Mutating an antibody Fv against an MqsA family antitoxin

The surface this Fv covers combines two cysteine-bearing loops, edged with charged side chains, and a largely hydrophobic patch of strand and helix. It belongs to a type II toxin-antitoxin system MqsA family antitoxin from Candidatus Accumulibacter. Nothing here comes from measurement: structures and outcomes alike are predictions.

Target sequence: MKCPICRHGETRPGAVTVPLECGGMTIVFREVPALVCENCGEAFHDEAVTASLLKQAEQAAAAGVEIDVRRFAVAA

Starting Fv: VH: EVQLVESGGGLVQPGGSLRLSCAASGFDFASSFIHWVRQAPGKGLEWVAYIKADRGVISYADSVKGRFTISADTSKNTAYLQMNSLRAEDTAVYYCARFQRPSGGLWAWSSGAGFAYWGQGTLVTVSS VL: DIQMTQSPSSLSASVGDRVTITCRASQSIDDYLAWYQQKPGKAPKLLIYSTSILQSGVPSRFSGSRSGTDFTLTISSLQPEDFATYYCQQNGYIPDTFGQGTKVEIK

A model of the two together, with the target as the first chain:
């Protein structure tokens, strides 16, 4: 897929670190699957990955987590 | 708060040179797309160039290729537009703007595509 | 280059009127279209991005829609502060290109 942000690069499968902040909580997900632009580095996630990140962040906030770092768990 | 402030505009003769600056604050400058967009007096908007400093990604409009050079100094959070071989048709207000994916929620990096933040503009007049 | 053709070039309307501005792309741009408002002596202000998504802080009387390569900005009830020139922009393909603008004047 051609990158819609820089409009020059192609996106390829990769992994990125995603930091999320909600209220007073910070959670960092490492190795989140993405399409990553080879030219500018912009990352794009599918809906299932985005939903999983939001759900995990909501669960962590409800559990009173202030800060956490996790490796994103994705079935290959 | 996001701020963009242009400077360096002025009056110059055809064939002359001028360097514009865009001082940025309130966001991660190096990872952002900074664009120059110009507007001739009484006319519409014309995209000029962009830079993303951390990757060295640059693009120019055909009308300015070979004459204009965009650059950045991340230690000063400042983008530059070096304009050489200026022509009367380069007369315009020059804006810098941040192109980003605006967030629909709590996710900063999921922001959509648009120029949500603009500087005040700096006038460049090229007169013979 | 993708040409963006706006219509009308100008219009006059009364406070409370429904105003419609159209923008046609010379080829497919998917949903990569933004709308801007500009008042004299000021920088453009983003109203809508991705065809129909309202920028934060923009009043809900503004809306955007698409039919193929035809894009529409609608102001449901024109207010005195809406005197401005409006621009569409495709930003899916380099070079980014803008429509020529539509000046909205209040009678």
């Amino acid at each position: 897929m051609k990158c819609p942000i820089c409009r020059h690069g192609e996106t390829r499968p990769g992994a990125v670190t995603v930091p999320l902040e909600c209220g007073g909580m910070t959670i960092v997900f490492r190795e989140v699957p993405a399409l990553v632009c080879e030219n500018c580095g912009e990352a794009f996630h599918d809906e299932a990955v985005t939903a999983s990140l939001l759900k995990q962040a909501e669960q962590a906030a409800a559990a009173g987590v202030e800060i956490d770092v996790r490796r994103f768990a994705v079935a290959a | 708060e996001v701020q963009l402030v242009e400077s360096g505009g002025g009056l110059v003769q055809p064939g002359g040179s001028l360097r514009l600056s865009c001082a940025a604050s309130g966001f991660d400058f190096a990872s952002s797309f900074i664009h120059w967009v110009r507007q001739a007096p009484g006319k519409g908007l014309e995209w000029v160039a962009y830079i993303k400093a951390d990757r060295g990604v640059i693009s120019y409009a055909d009308s300015v290729k070979g004459r204009f050079t965009i650059s950045a100094d991340t230690s000063k959070n400042t983008a530059y537009l070096q304009m050489n071989s200026l022509r009367a048709e380069d007369t315009a207000v020059y804006y810098c703007a941040r192109f980003q994916r605006p967030s629909g929620g709590l996710w900063a990096w999921s922001s959509g595509a648009g120029f949500a933040y603009w500087g005040q503009g700096t006038l460049v007049t090229v007169s013979s | 280059d993708i040409q963006m053709t706006q219509s009308p070039s100008s219009l006059s309307a009364s406070v409370g009127d429904r105003v419609t501005i159209t923008c046609r792309a010379s080829q497919s741009i998917d949903d990569y279209l933004a709308w801007y408002q500009q008042k004299p002596g000021k920088a453009p202000k983003l109203l809508i991005y991705s065809t129909s998504i309202l920028q934060s802080g923009v009043p809900s009387r503004f809306s955007g829609s698409r039919s193929g390569t035809d894009f529409t900005l609608t102001i449901s009830s024109l207010q005195p502060e809406d005197f401005a020139t409006y621009y569409c922009q495709q930003n899916g393909y380099i070079p980014d290109t803008f429509g020529q603008g539509t000046k909205v004047e209040i009678k």

Numbering runs sequentially along each chain. Binder residues are marked heavy or light, and unmarked residues are the target's. At the start, CDR-H1 and CDR-H2 sit over Cys6 and Cys40, while CDR-L3 holds Arg7. In CDR-H3, heavy Arg101 forms a salt bridge with Glu42, and heavy Trp107 lies against Leu20, Thr50 and Leu54.

1. The first mutant changes heavy Phe33 to Leu and heavy Tyr50 to Trp. The phenylalanine touches Ile5, Cys6, Cys40 and Glu42; the tyrosine hydrogen-bonds to the Cys6 backbone. The mutant ranks lower than the start. Leucine reaches only Ile5 and Cys6, and tryptophan, lacking the hydroxyl, touches Cys6 without the hydrogen bond, a plausible cost.

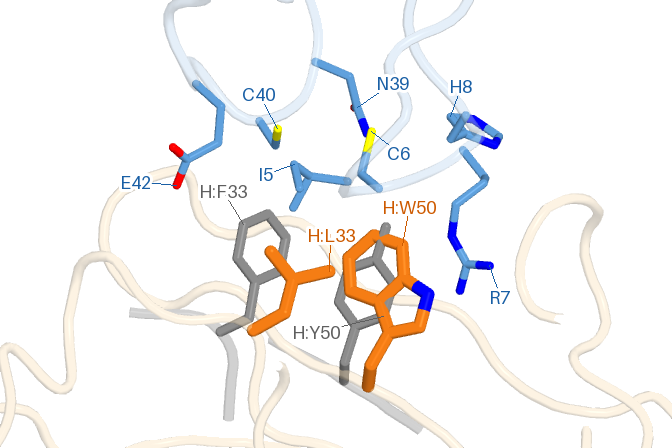
Heavy Phe33 to Leu and heavy Tyr50 to Trp near Ile5, Cys6 and Cys40, with old side chains gray, new ones orange and target residues blue. Dashes in these pictures mark polar contacts in a single prediction; the text goes by what most predictions agree on, which may be fewer bonds.

2. Heavy Ser59 to Gly comes with light Tyr32 to Arg. The serine hydrogen-bonds to His8, and the tyrosine rests on Pro4. This pair also ranks lower. Glycine gives up the bond, and arginine, though still against Pro4, may match a proline less well than an aromatic ring does.

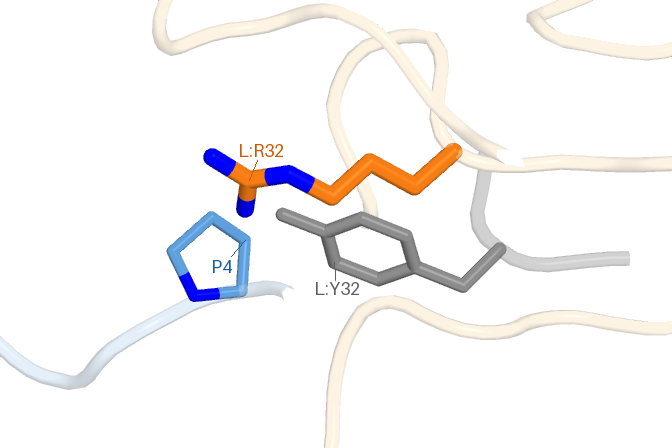
Light Tyr32 to Arg beside Pro4.

3. Next are heavy Ala108 to Val and light Tyr93 to Glu. The alanine has no lasting contact, and the tyrosine grazes Arg7. The mutant ranks higher and becomes the running best. Valine meets Glu47 and Thr50 on the helix, while glutamate brushes the positive Lys2 and Arg7. CDR-H3 also resettles: heavy Trp107 gains Ile5, Phe44 and a hydrogen bond to Glu42, as heavy Arg101 loses its salt bridge. Added packing, charge matching or both could be responsible.

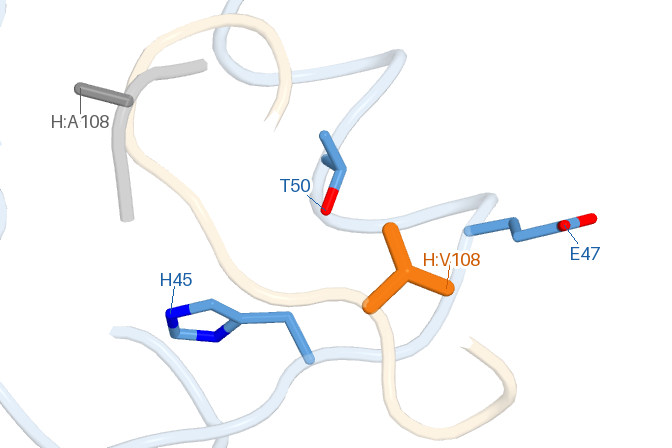
Heavy Ala108 to Val near His45, Glu47 and Thr50, with the old binder laid onto the new pose.

4. Heavy Ser111 to Leu and light Gly92 to Asp replace a serine without steady contacts and a glycine skimming Lys2 and Arg7. The ranking hardly moves, so neither is kept. Aspartate gains a backbone hydrogen bond and a salt bridge to Lys2, perhaps too exposed to water to count for much.

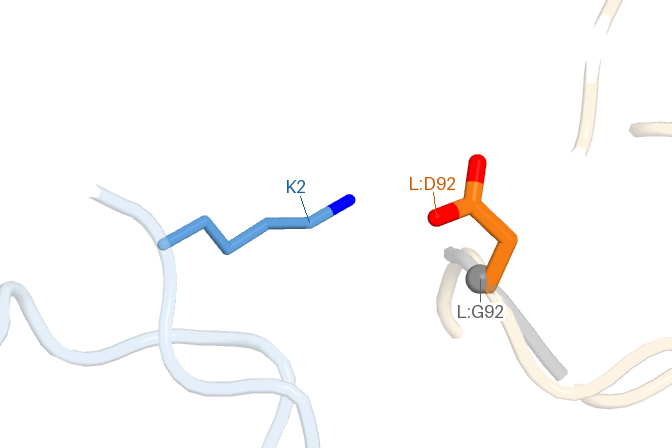
Light Gly92 to Asp beside Lys2.

5. Heavy Tyr50 to Leu is paired with heavy Gly104 to Leu. The tyrosine bonds to and lies against Cys6; the glycine just reaches Leu20 and Leu54. The result ranks far lower than the running best. Heavy Leu104 nestles against both target leucines, but heavy Leu50 loses Cys6 and only grazes Arg7. With mutant 1, this suggests that the tyrosine's ring and hydroxyl matter.

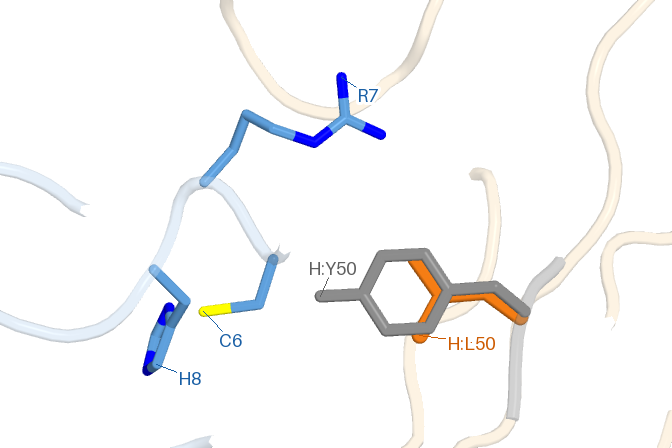
Heavy Tyr50 to Leu near Cys6, Arg7 and His8.

6. This mutant combines heavy Arg55 to Phe, heavy Val57 to Met and heavy Gly104 to Ala. The arginine bonds to the Asn39 backbone and touches Cys40, the valine touches both, and the glycine skims Leu20 and Leu54. It ranks lower. Phenylalanine spreads from Asn39 to Gly41, methionine adds Cys6, and alanine adds nothing. Greasy bulk may be a poor substitute for a hydrogen-bond donor beside this loop.

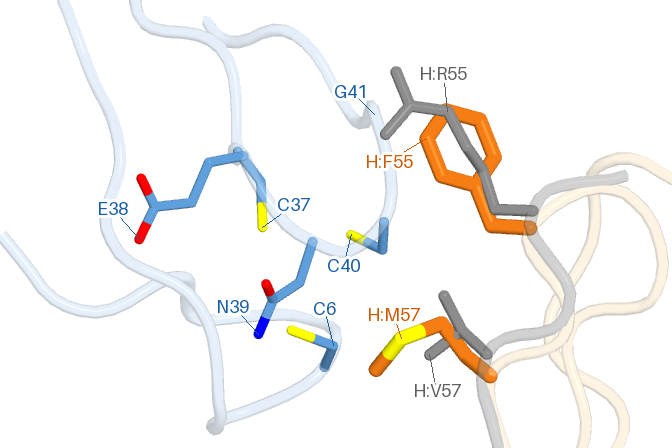
Heavy Arg55 to Phe and heavy Val57 to Met around Cys6, Asn39, Cys40 and Gly41.

7. Heavy Lys52 to Leu and heavy Phe99 to Val replace a lysine bonded to the Cys40 backbone and a ring lying on Ile5. Together they rank lower. Leucine touches Cys40 but cannot donate the bond, and the shorter valine loses Ile5. Either loss could explain the drop.

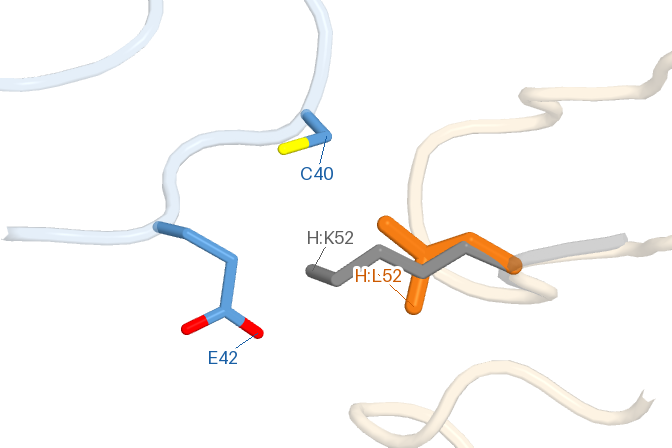
Heavy Lys52 to Leu near Cys40 and Glu42.

8. Two prolines enter CDR-H3: heavy Ser103 to Pro and heavy Ala113 to Pro. The serine has no regular partner, and the alanine brushes Ile5. The mutant ranks about level and is set aside. Heavy Pro103 grazes Leu54 and heavy Pro113 settles on Ile5, additions that seem too small to matter.

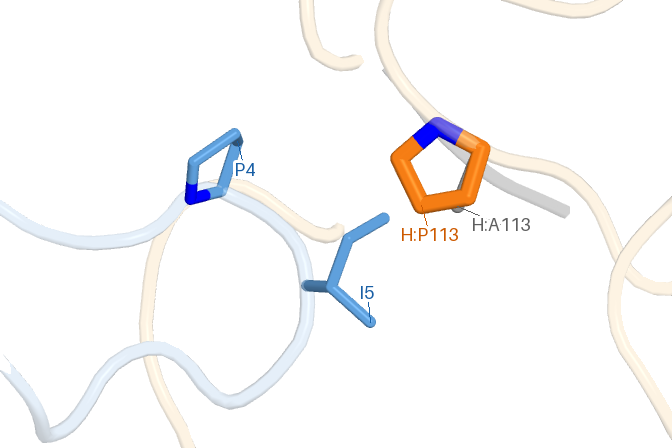
Heavy Ala113 to Pro beside Pro4 and Ile5.

9. Heavy Ser103 to Pro returns with heavy Trp109 to Ile. In the running best, the tryptophan covers Met1, Pro4, Thr11, Leu35 and Phe44, and its backbone hydrogen-bonds to that of His45. This combination ranks higher, and both changes carry forward. Isoleucine keeps the bond and trades Pro4 and Thr11 for packing against His45 and Asp46. A compact, beta-branched residue may suit this backbone pairing, although the proline, without steady contacts, could help by stiffening the loop.

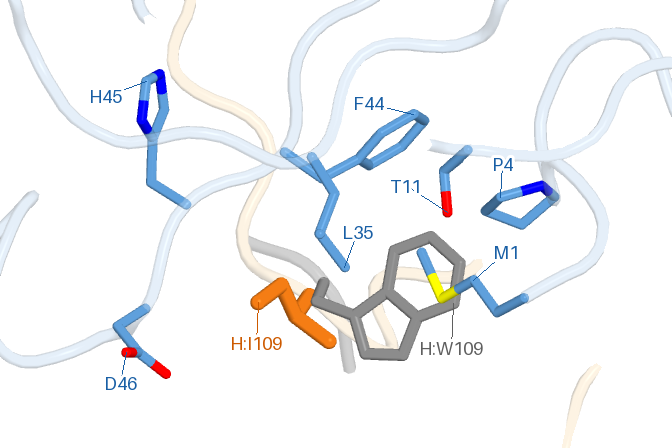
Heavy Trp109 to Ile among Met1, Leu35, Phe44, His45 and Asp46.

10. Heavy Gly104 to Glu and heavy Ser111 to Leu alter residues in glancing contact with Leu20 and Pro4, respectively. The ranking is essentially unchanged, and the running best stays. Glutamate leans on Leu54 and leucine finds no partner, while heavy Trp107 loses its bond to Glu42. Gains and losses may cancel.

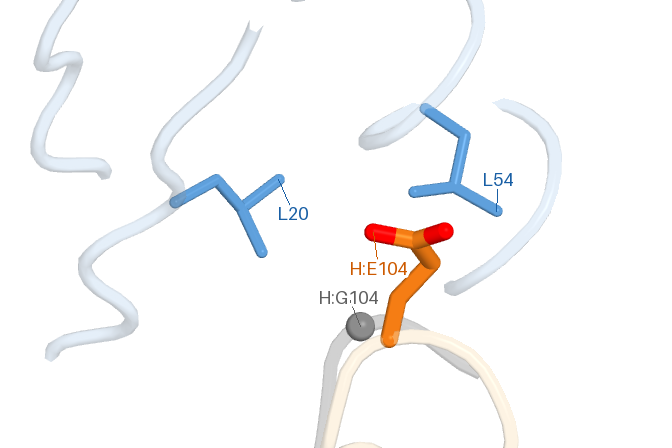
Heavy Gly104 to Glu near Leu20 and Leu54.

11. Heavy Leu106 to Gln accompanies light Asp96 to Arg. The leucine sits among Val18, Leu20, His45, Thr50 and Leu53, and the aspartate forms a salt bridge with Arg7. The mutant ranks far lower. Its placement is too uncertain for contacts to be read. A polar amide in a hydrophobic patch and a positive charge facing Arg7 are both likely liabilities.

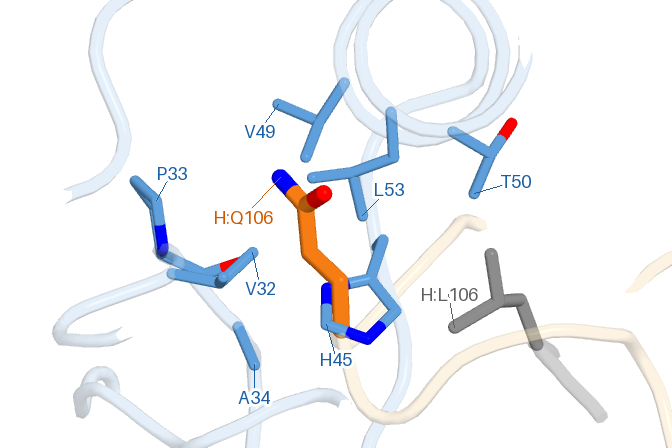
Heavy Leu106 to Gln near His45, Thr50 and Leu53, with the mutant laid onto the earlier design's pose.

12. Heavy Leu106 to Phe and heavy Trp107 to Thr change that same leucine and its neighbor, which covers Ile5 and Phe44 and bonds to Glu42 and the His45 backbone. The pair ranks far lower. Phenylalanine gains Leu54 but loses Val18, His45 and Leu53. Threonine keeps Phe44 and the backbone bond but loses Ile5 and Glu42. Backbone pairing apparently cannot compensate for poorer side-chain fit.

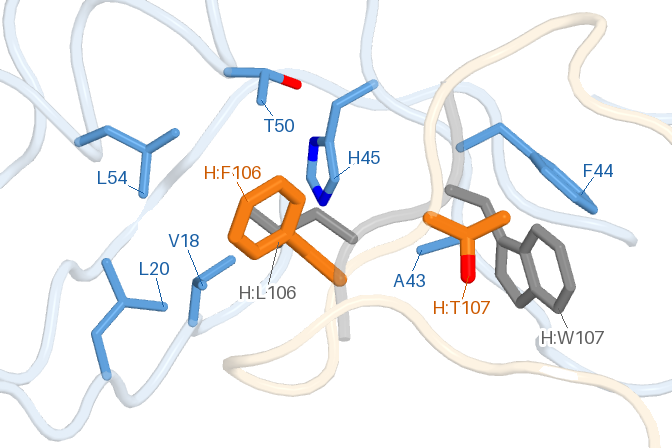
Heavy Leu106 to Phe and heavy Trp107 to Thr near Leu20, Phe44, His45 and Thr50.

13. Here the changes are heavy Gly104 to Ser, heavy Ala113 to Pro and light Tyr32 to Trp. The glycine skims Leu20, the alanine skims Ile5, and the tyrosine rests on Pro4. The mutant ranks lower. Serine picks up Leu54 and proline presses on Ile5, but tryptophan loses Pro4. That loss is a reasonable suspect, since mutant 2 also replaces this tyrosine.

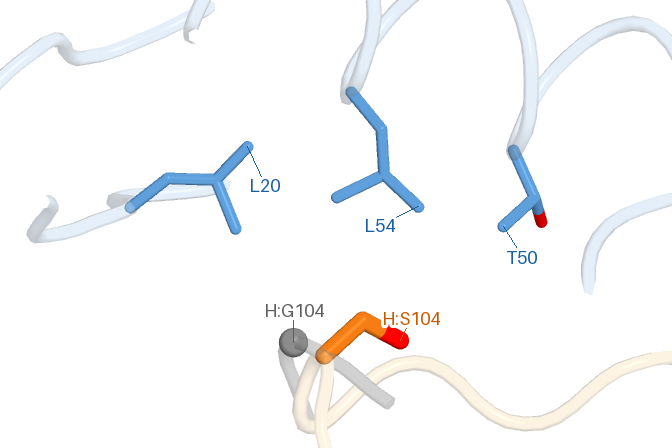
Heavy Gly104 to Ser near Leu20, Thr50 and Leu54.

14. Heavy Gln100 to His joins light Gly92 to Asp and light Ile94 to Leu. The glutamine has no stable contact, the glycine brushes Lys2 and Arg7, and the isoleucine touches Arg7 and His8. Ranking higher, this mutant becomes the running best. The aspartate's backbone bonds to Lys2, leucine keeps only Arg7, and histidine finds no partner. These contacts do not explain the gain, especially as mutant 4 makes the same Lys2 bond without advancing.

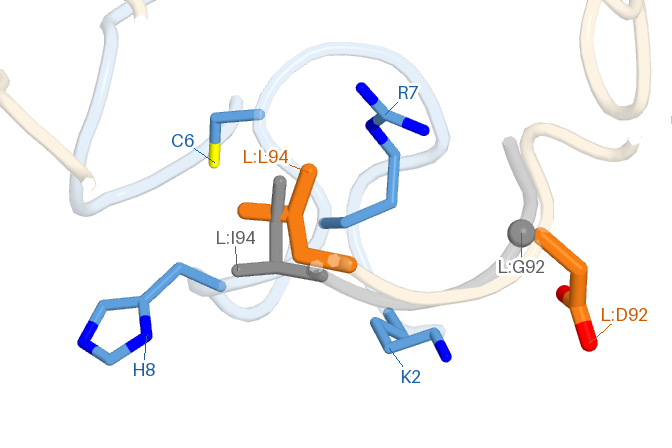
Light Ile94 to Leu and light Gly92 to Asp near Lys2, Arg7 and His8.

15. Heavy Leu106 to Glu is combined with heavy Ala113 to Asp and light Asp92 to Asn. The leucine fills its patch, now including Leu54, the alanine grazes Ile5, and the aspartate bonds to Lys2. This ranks far lower. Asparagine preserves the Lys2 bond, but glutamate merely brushes His45, heavy Asp113 leaves Ile5, heavy Val108 loses Glu47, and heavy Ile109 loses its backbone bond. The patch probably rejects a charge, unsettling the adjoining loop.

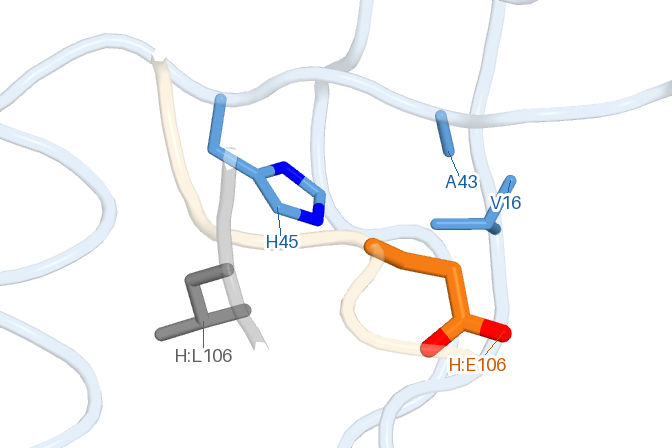
Heavy Leu106 to Glu near Val16, Ala43 and His45, with the old binder laid onto the new pose.

16. Heavy Phe33 to Leu reappears, with heavy Ser110 to Gly. The ring touches Ile5, Cys6 and Cys40, while the serine just reaches Met1. The mutant ranks about the same and is not kept. Leucine retains only Ile5, and glycine has no steady contact. The ring seems dispensable here, which points toward the heavy Tyr50 change in mutant 1, though the backgrounds differ.

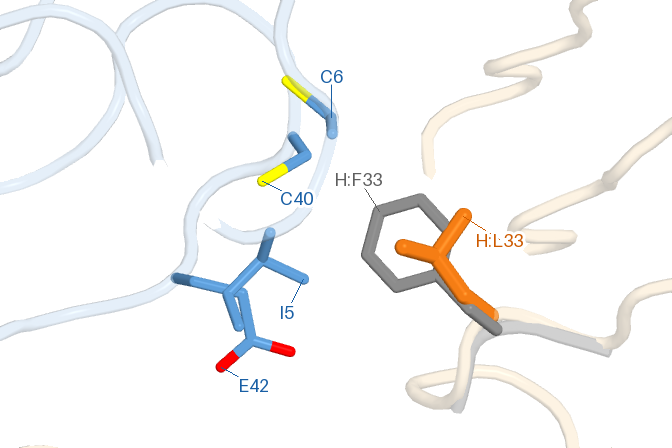
Heavy Phe33 to Leu near Ile5, Cys6, Cys40 and Glu42.

17. Heavy Gly104 to Asp, heavy Leu106 to Phe and heavy Ser111 to Asn come together. The leucine occupies its patch, the glycine skirts Leu20 and Leu54, and the serine grazes Pro4. The trio ranks lower. Aspartate stays peripheral, asparagine leaves Pro4, and phenylalanine loses His45 and Leu54, suggesting that a flat ring fits less well than branched leucine.

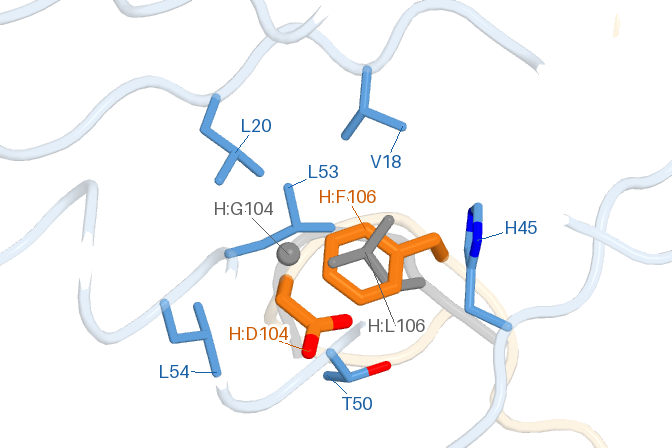
Heavy Leu106 to Phe and heavy Gly104 to Asp near Val18, Leu20, Leu53 and Leu54.

The overall best is mutant 14, which ranks far higher than the start and has a confidently predicted interface. It carries heavy His100, Pro103, Val108 and Ile109, with light Asp92, Glu93 and Leu94.

Final Fv: VH: EVQLVESGGGLVQPGGSLRLSCAASGFDFASSFIHWVRQAPGKGLEWVAYIKADRGVISYADSVKGRFTISADTSKNTAYLQMNSLRAEDTAVYYCARFHRPPGGLWVISSGAGFAYWGQGTLVTVSS VL: DIQMTQSPSSLSASVGDRVTITCRASQSIDDYLAWYQQKPGKAPKLLIYSTSILQSGVPSRFSGSRSGTDFTLTISSLQPEDFATYYCQQNDELPDTFGQGTKVEIK

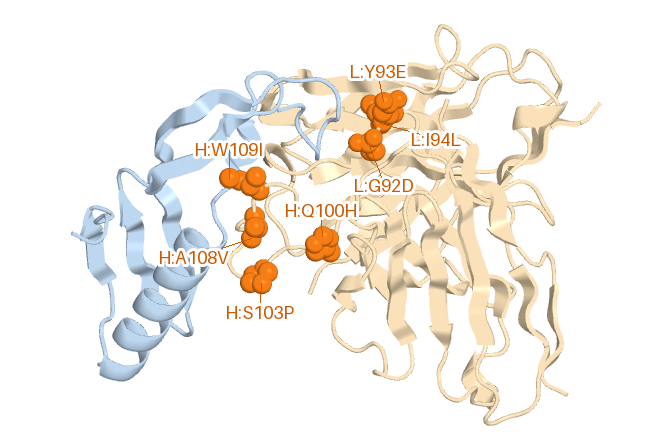
The final complex, with the target pale blue, the binder pale orange and side chains that differ from the start as orange spheres.

The predictions favor a hydrophobic CDR-H3 stretch paired with the His45 backbone: aliphatic heavy Leu106 in the patch around Leu20 and Leu53, aromatic heavy Trp107 across Ile5 and Phe44, and beta-branched heavy Val108 and Ile109 alongside. At the cysteine loops they favor hydrogen-bond donors, heavy Tyr50 for Cys6 and heavy Lys52 for Cys40, supported by heavy Phe99 on Ile5, light Tyr32 on Pro4 and acidic light Asp96 opposite Arg7. Since every mutant combines changes, these individual preferences remain inferences. The predictions argue against polar or aromatic residues at heavy position 106, a positive charge facing Arg7, and exchanging hydrogen bonds to the target's backbone for hydrophobic contact alone.